The target is a (2Fe-2S) ferredoxin domain-containing protein from an unclassified Hymenobacter: MSDRHVFVCTNQKSGVGGDVAKALKKELKAQGVKSVVVEGDEVHTRIQTCNCLDRCKHCKKGPGAALVIYPAGVYFNNAQPKDAARIVHALANGLFLEK

The starting binder is a nanobody: QVQLVESGGGLVQAGGSLRLSCAVSGRTSSVGAVGWFRQAPGKEREFVAGIDTILGTTYVADSAKGRFTISRDNAKNSVYLQMDSLKPEDTALYYCAAVSPLTGYDEDNEDDYAYWGQGTQVTVSS

In silico complex, binder last:
Amino acid sequence: MSDRHVFVCTNQKSGVGGDVAKALKKELKAQGVKSVVVEGDEVHTRIQTCNCLDRCKHCKKGPGAALVIYPAGVYFNNAQPKDAARIVHALANGLFLEK
Amino acid sequence: QVQLVESGGGLVQAGGSLRLSCAVSGRTSSVGAVGWFRQAPGKEREFVAGIDTILGTTYVADSAKGRFTISRDNAKNSVYLQMDSLKPEDTALYYCAAVSPLTGYDEDNEDDYAYWGQGTQVTVSS
């Protein structure tokens, strides 16, 4: 079993990062995909928040939250809570595992 | 490194139909959504229809609802805009555009689209 970490940046003053993290957790539970098998490996997804203190270029790509998915180091830009289903669907199907 | 090529434009009488194609080539894994925009002479470019290639969700602008249908063919890496009941006001240069799978986007916000085709002309005569 391997861990996949999604770090959601909370630098946006609107609070959208917190809302996105909450939506991602809710969607993982609703779809039942917090743990999935991808290419023979069981992968466990953890949603966490971070504060990048204004230097992250990804936070500047729109009003939504930036997030990064480890271990691949893949960034997702401009996320809103409405994007959670799309992000979780991609994670469940093995996307975002490599650059 | 995504290329988009539109085809299927032309001259058609009002009430007629056309099917536009958007062929997607290059790194097709870098496409998360495809949208059609159009620009008539002297007007700003406007959203027509779009499809989210991850979820399969479709969007159609109010001006086109009931007349235009968007679909995709994954085997051909193509997105289609079926345009029925065409009107002279549909005359425009039609562009397809693509959004990265790695971004949130609003379907009608052209600034969210990273890749653009050259456009195909649709002319609807009265």

The site spans a target helix carrying K82, D83, A85, R86, H89 and A90, a strand from V74 to F76, and the loop residues N77, N78, L95 and F96. The nanobody meets it mainly with CDR2 and CDR3. Numbering is sequential along each chain, without an antibody scheme. All structures and verdicts on binding are computed, and none has been tested by experiment.

Each variant is compared with the parent sequence, the best design so far, and succeeds it only by improving on it. Replacements are always in the binder, and their contact partners are always in the target. Because replacements come in pairs, neither member can take sole credit or blame.

We begin with G32E in CDR1 and Y105D in CDR3. G32 grazes target R86, while Y105 lies against that arginine and hydrogen-bonds to K82 through its backbone. The variant is a much poorer predicted binder, with no reliable placement on the target. Acids look attractive near basic residues, but position 32 may lack room, and aspartate cannot supply an aromatic face.

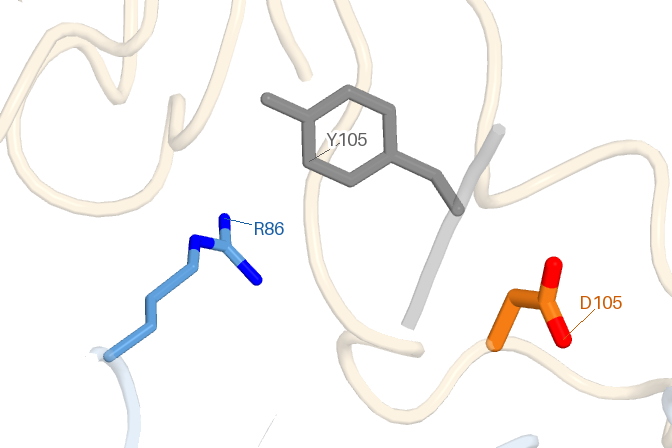
Y105D near target R86, overlaid on the parent pose; close-ups show old side chains in gray, new ones in orange and target residues in blue. These views use one predicted model apiece and draw its polar contacts as dashes; only those that persist from model to model count as bonds in the text.

L55F and G104F introduce aromatic rings. L55, in CDR2, rests against R86 and H89, and the backbone of G104, in CDR3, bonds to N77 and N78. The modelled interface deteriorates sharply, and no dependable pose emerges. A glycine whose backbone lies this close to the target may leave no space for a ring.

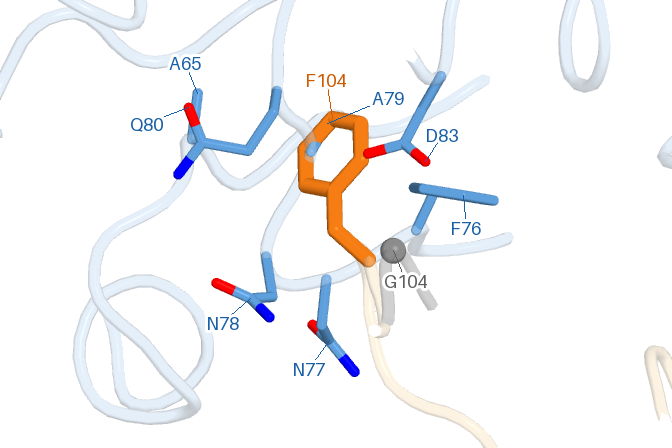
G104F overlaid on the parent pose, with target F76, N77, N78 and D83 among its neighbours.

Consider T103S with D106T, both in CDR3. T103 hydrogen-bonds to the backbone of N77 and uses its own backbone to reach R86, while D106 forms a salt bridge with K82. This variant is superior by the score and becomes the parent sequence. S103 keeps only the R86 bond, and T106 bonds to target Q80. The contacts do not explain the gain, but the salt bridge is evidently dispensable in this model.

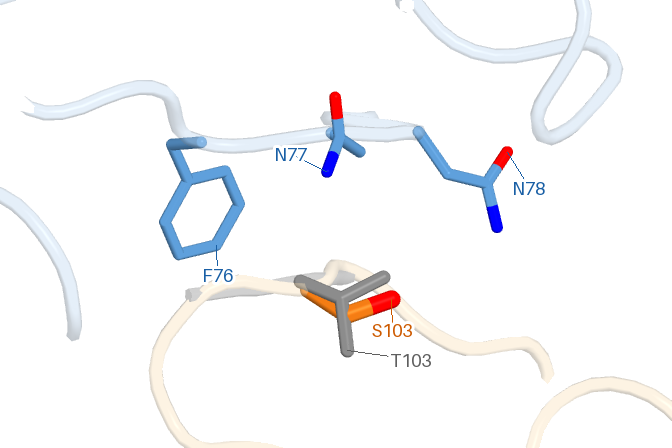
T103S beside target F76, N77 and N78.

P101I and D112E also fall in CDR3. The P101 backbone bonds to R86, and D112 only brushes N78. The result is a better predicted binder, and both replacements join the parent sequence. I101 lightly touches F76, L95 and F96, and the longer E112 hydrogen-bonds to N78. R86 now bonds to the G32 backbone in place of position 101. The Y105 backbone gains D83 and T106 bonds to K82, though G104 loses N78. Added reach at 112 and release of the proline constraint may let the loop settle differently.

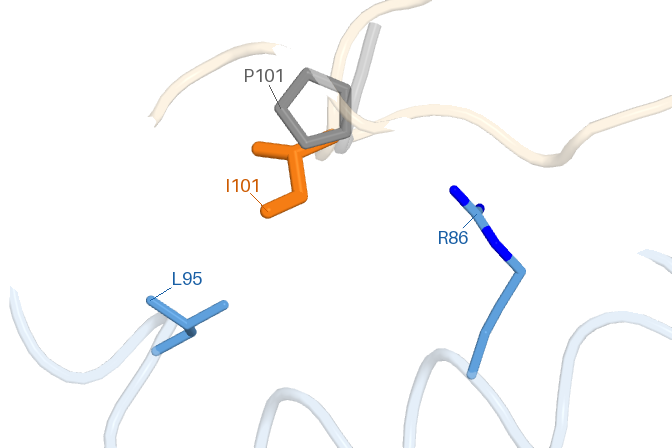
P101I with target R86 and L95.

In CDR2, I54T and L55Y alter residues that lie against R86 and H89, with L55 also covering A85. By the score, the variant is far inferior. Those contacts persist, Y55 adds a hydrogen bond to target Q31, and binder E107 pairs with K82. However, G32 loses R86, and T106 shifts from K82 to Q80. More polar side chains may cover this helix less well, even while making new bonds.

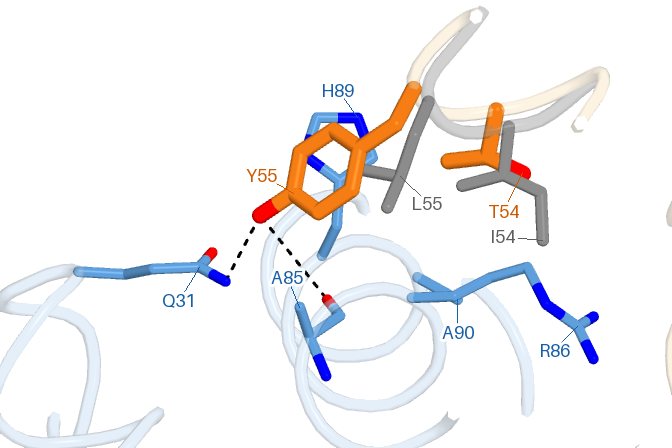
I54T and L55Y among target Q31, A85, R86, H89 and A90.

D52V and E112L exchange acids for hydrophobic residues. D52, in CDR2, sits against R86 in a salt bridge, and E112 bonds to N78. Predicted binding is much poorer, and the nanobody cannot be placed with confidence. Neither new side chain can hydrogen-bond, so the arginine and asparagine probably lose useful partners.

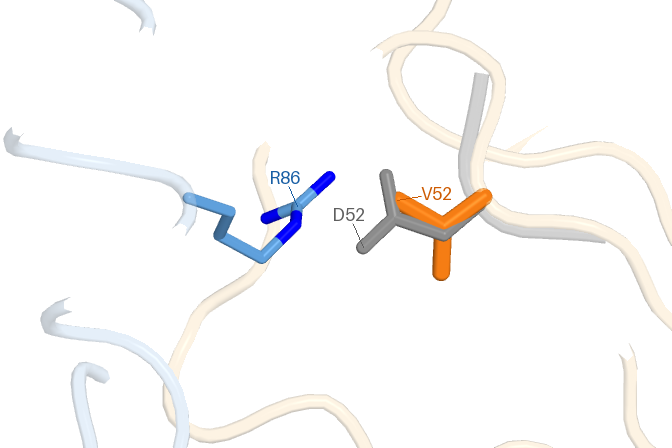
D52V near target R86, overlaid on the parent pose.

Next come L102Y and S103G in CDR3. L102 nestles against V74, F76 and F96 and pairs backbone to backbone with N77, while the S103 backbone bonds to R86. The modelled interface deteriorates greatly. Both backbone bonds survive, but Y102 no longer contacts F76. Y105 trades its D83 bond for contact with R86, and I54 reaches A90. A flat ring may fit the hydrophobic patch less well than leucine, and glycine may loosen the loop.

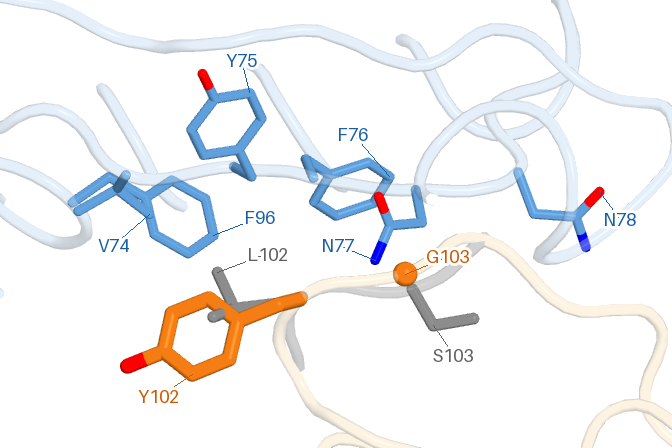
L102Y and S103G beside target V74 through N78 and F96.

G104Q and Y105E change residues that bond through their backbones, G104 to N77 and Y105 to K82 and D83. This pair is far inferior by the score and yields no trustworthy pose. Backbone contacts can still depend on side chains: glutamine may crowd the turn, and glutamate brings negative charge near target D83.

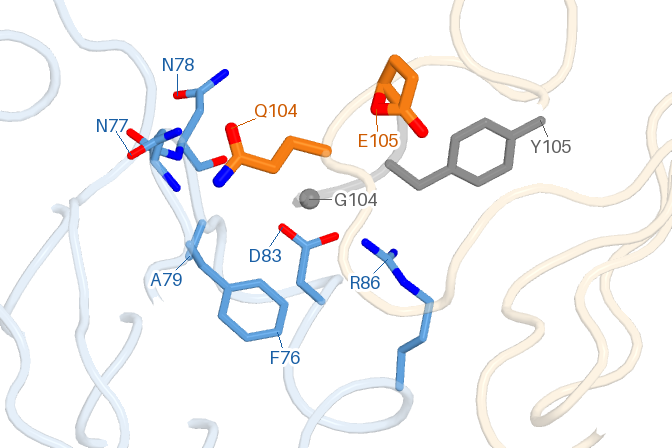
G104Q and Y105E with target F76 through A79, D83 and R86.

With G32Y and I101Y, tyrosines replace a glycine whose backbone bonds to R86 and an isoleucine that skims F76, L95 and F96. The variant is a far poorer predicted binder, and its position on the target is unresolved. Bulk is a plausible cause, since a light contact need not mean there is space to fill.

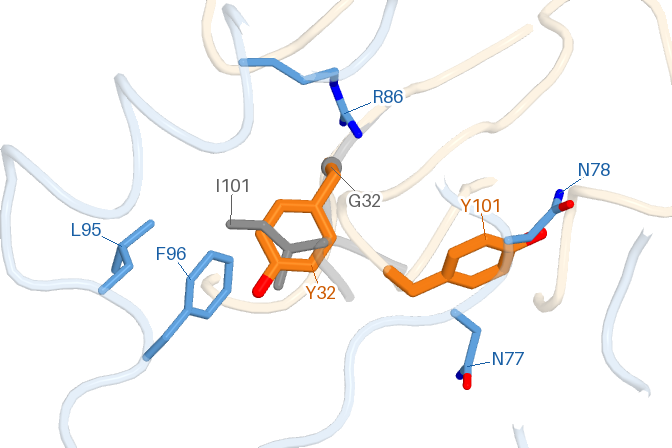
G32Y and I101Y overlaid on the parent pose, near target N77, N78, R86, L95 and F96.

D52E lengthens the acid that pairs with R86, and Y105F removes the hydroxyl from the residue whose backbone bonds to K82 and D83. The modelled interface deteriorates, though less severely than in the preceding variant. E52 and F105 both lie against R86, but that salt bridge and those backbone bonds disappear. So do the G32 and T106 bonds, while E107 picks up K82. The bridge to R86 appears to depend on side-chain length as well as charge.

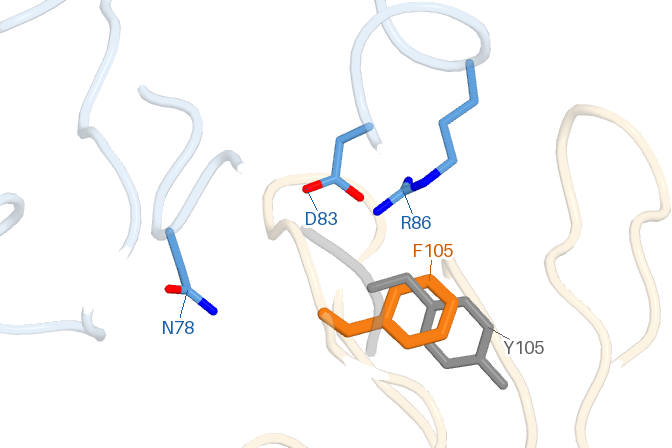
Y105F with target N78, D83 and R86.

Now take L102H and Y105G, at the leucine on the hydrophobic patch and the tyrosine beside K82 and D83. The score places this variant far below the parent sequence. H102 retains N77 and F96 but leaves V74 and F76, and G105 keeps only D83. The G32 and T106 bonds give way, while G104 bonds to N78 and E107 to K82. Polar histidine probably suits the patch poorly, and glycine may make the loop too flexible.

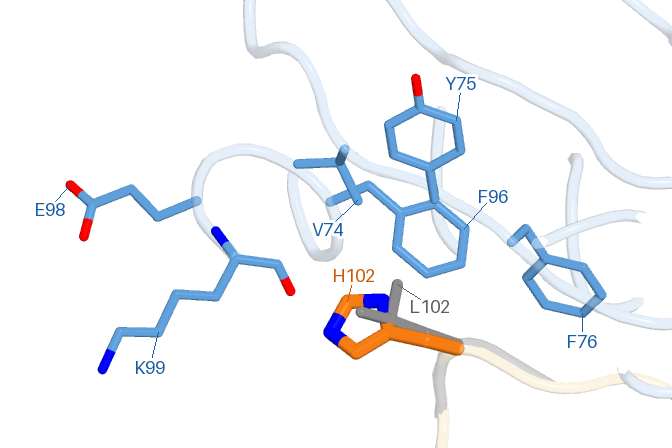
L102H near target V74, Y75, F76 and F96.

L55V and L102I keep both positions aliphatic, where the leucines cover A85, R86 and H89, and V74, F76 and F96, respectively. A much poorer predicted binder results. V55 keeps its partners, and I102 keeps the N77 bond, but of the patch it touches only F76. The bonds from G32 to R86, Y105 to D83 and T106 to K82 vanish, while I101 engages R86 and E107 engages K82. Shape seems to matter, as branching next to the backbone changes a side chain's reach.

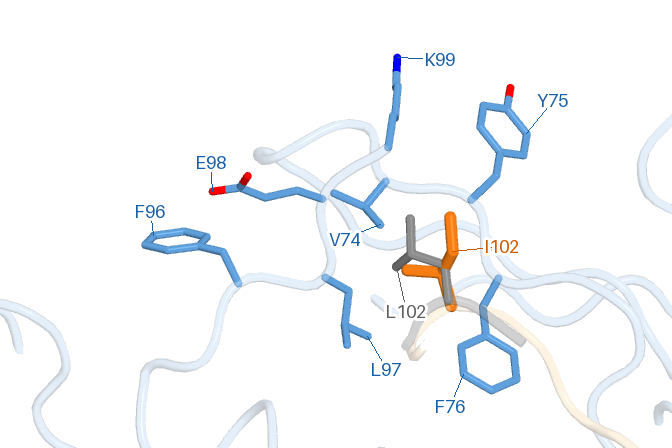
L102I near target V74, Y75, F76 and F96.

Another pairing is L102F with Y105K, again at the leucine against V74, F76 and F96 and the tyrosine bonded to K82 and D83. The modelled interface deteriorates badly, leaving no credible pose. Phenylalanine may be too large or rigid for the patch, and lysine could be repelled by target K82 and R86.

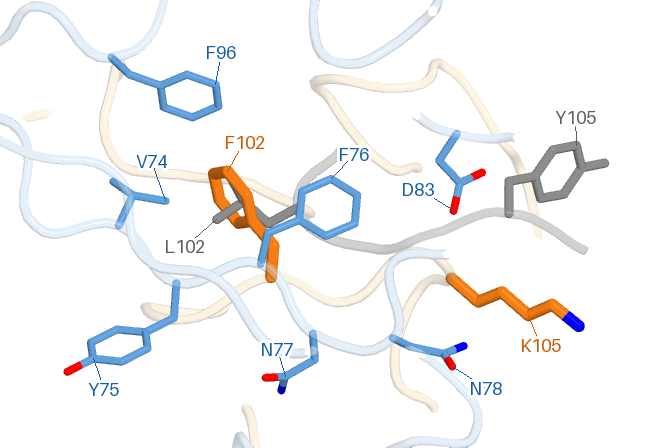
L102F and Y105K with target V74 through N78, D83 and F96.

L55G removes the side chain over A85, R86 and H89, and E112D restores the starting residue where glutamate bonds to N78. The variant is greatly inferior by the score. G55 makes no consistent contact, and D112 merely grazes N78. G104 regains N78, but G32 loses R86, L102 loses F76 and Y105 loses D83. Both shortened residues seem unable to span the gap to the target.

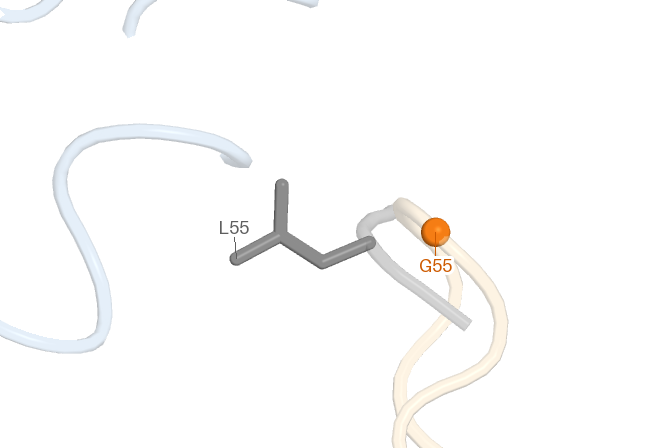
L55G, with the parent binder overlaid on the new pose and no target residue close enough to draw.

In S103D with T106Q, the outgoing serine bonds to R86 through its backbone, and the threonine bonds to K82. Predicted binding is far poorer. D103 keeps R86 and adds a bond to N77, but Q106 hardly reaches K82. Backbone bonds form from I101 to R86 and G104 to N78, while G32 loses R86, L102 loses F76 and Y105 loses D83. A new charge and a longer side chain may shift the loop, costing more than the added bonds return.

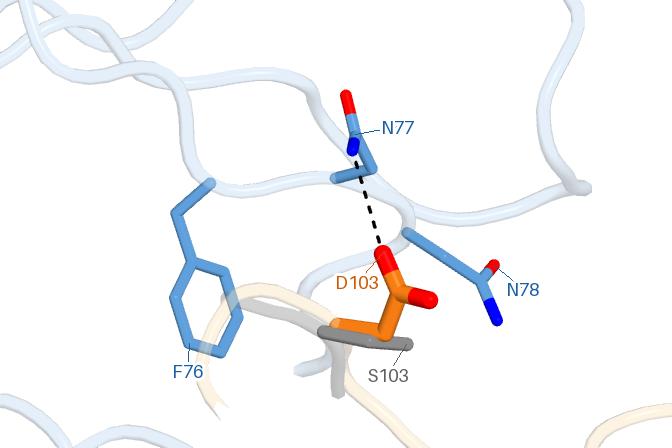
S103D beside target F76, N77 and N78.

L102M and Y105T revisit the leucine against V74, F76 and F96 and the tyrosine whose backbone meets K82 and D83. The score is far inferior, and no convincing complex is predicted. Flexible methionine may not reproduce leucine's fit, and branched threonine may disturb the backbone at 105.

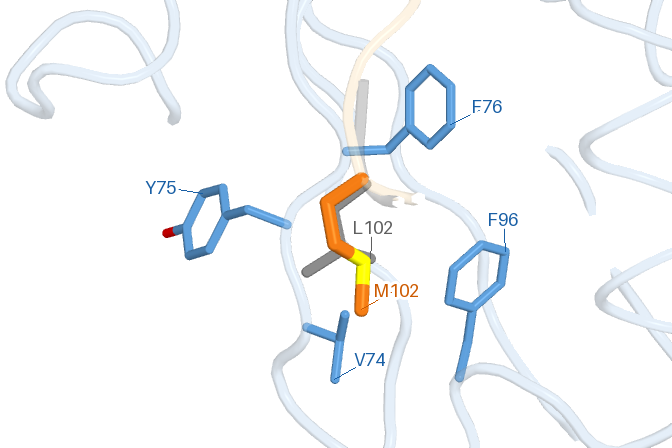
L102M near target V74, Y75, F76 and F96.

I101F and S103L enlarge the residues flanking L102. I101 lightly contacts F76, L95 and F96, and the S103 backbone bonds to R86. Here the modelled interface deteriorates severely, with no settled pose. The extra volume may keep CDR3 from getting close enough for its backbone to pair with N77.

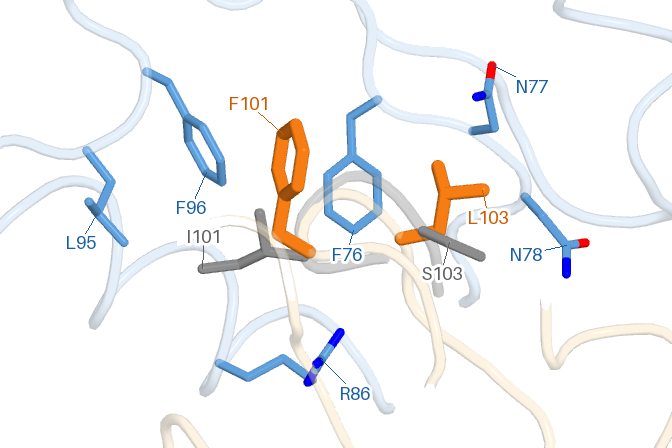
I101F and S103L overlaid on the parent pose, with target F76, N77, N78, R86, L95 and F96.

G32P and T106I act on hydrogen-bonding residues, G32 through its backbone to R86 and T106 to K82. The variant is a much poorer predicted binder whose placement remains uncertain. Proline may force an unsuitable CDR1 conformation, and isoleucine has no hydroxyl to offer the lysine.

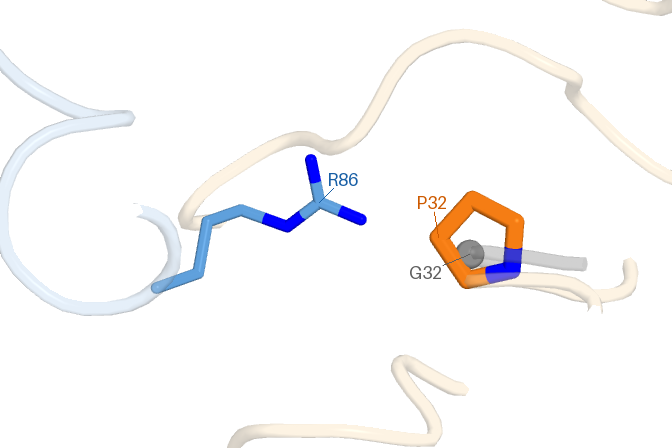
G32P near target R86, overlaid on the parent pose.

I54N and L55N put amides in CDR2, where both old residues rest against R86 and H89 and the leucine also meets A85. The score ranks the pair far below the parent sequence, and no reliable pose is found. Although this helix carries charges, its alanines, histidine ring and arginine stem probably favor nonpolar cover.

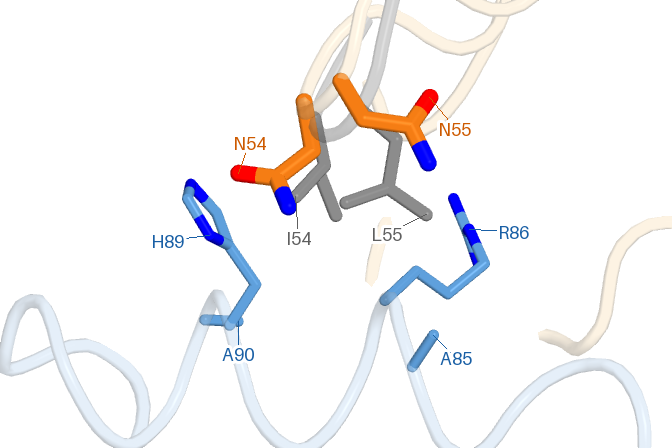
I54N and L55N overlaid on the parent pose, with target A85, R86, H89 and A90.

The best design overall carries P101I, T103S, D106T and D112E. It is a far better predicted binder than the starting nanobody, although confidence in its modelled interface is only moderate.

Its sequence is: QVQLVESGGGLVQAGGSLRLSCAVSGRTSSVGAVGWFRQAPGKEREFVAGIDTILGTTYVADSAKGRFTISRDNAKNSVYLQMDSLKPEDTALYYCAAVSILSGYTEDNEDEYAYWGQGTQVTVSS

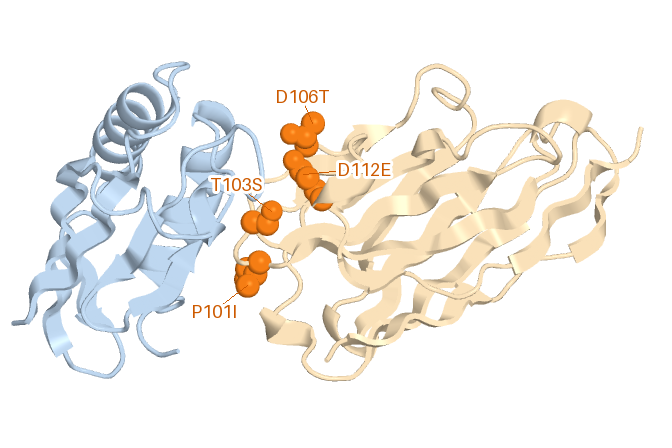
The whole final complex, with the target in pale blue, the binder in pale orange and side chains that differ from the start as orange spheres.

The predictions favor a binder that surrounds target R86, with a short acid at position 52, aliphatic I54 and L55 extending over the helix, and backbone bonds from G32 and S103. On the patch formed by target V74, F76 and F96, they favor leucine at 102, with isoleucine alongside at 101. The backbones of L102 and G104 pair with target N77, which appears to call for a small, neutral residue at 103 and glycine at 104. Tyrosine is preferred at 105, where the backbone meets target K82 and D83, along with threonine at 106 for K82 and glutamate at 112 to reach N78.

With the caution that every replacement is judged in a pair, the predictions discourage replacing the glycines at 32 and 104, placing aromatic rings at 101 or 102, and making 54 and 55 polar. Even conservative changes to D52, L55, L102 and Y105 appear only in inferior variants. On this target, the models favor a close fit of the loops over the addition of any single hydrogen bond or salt bridge.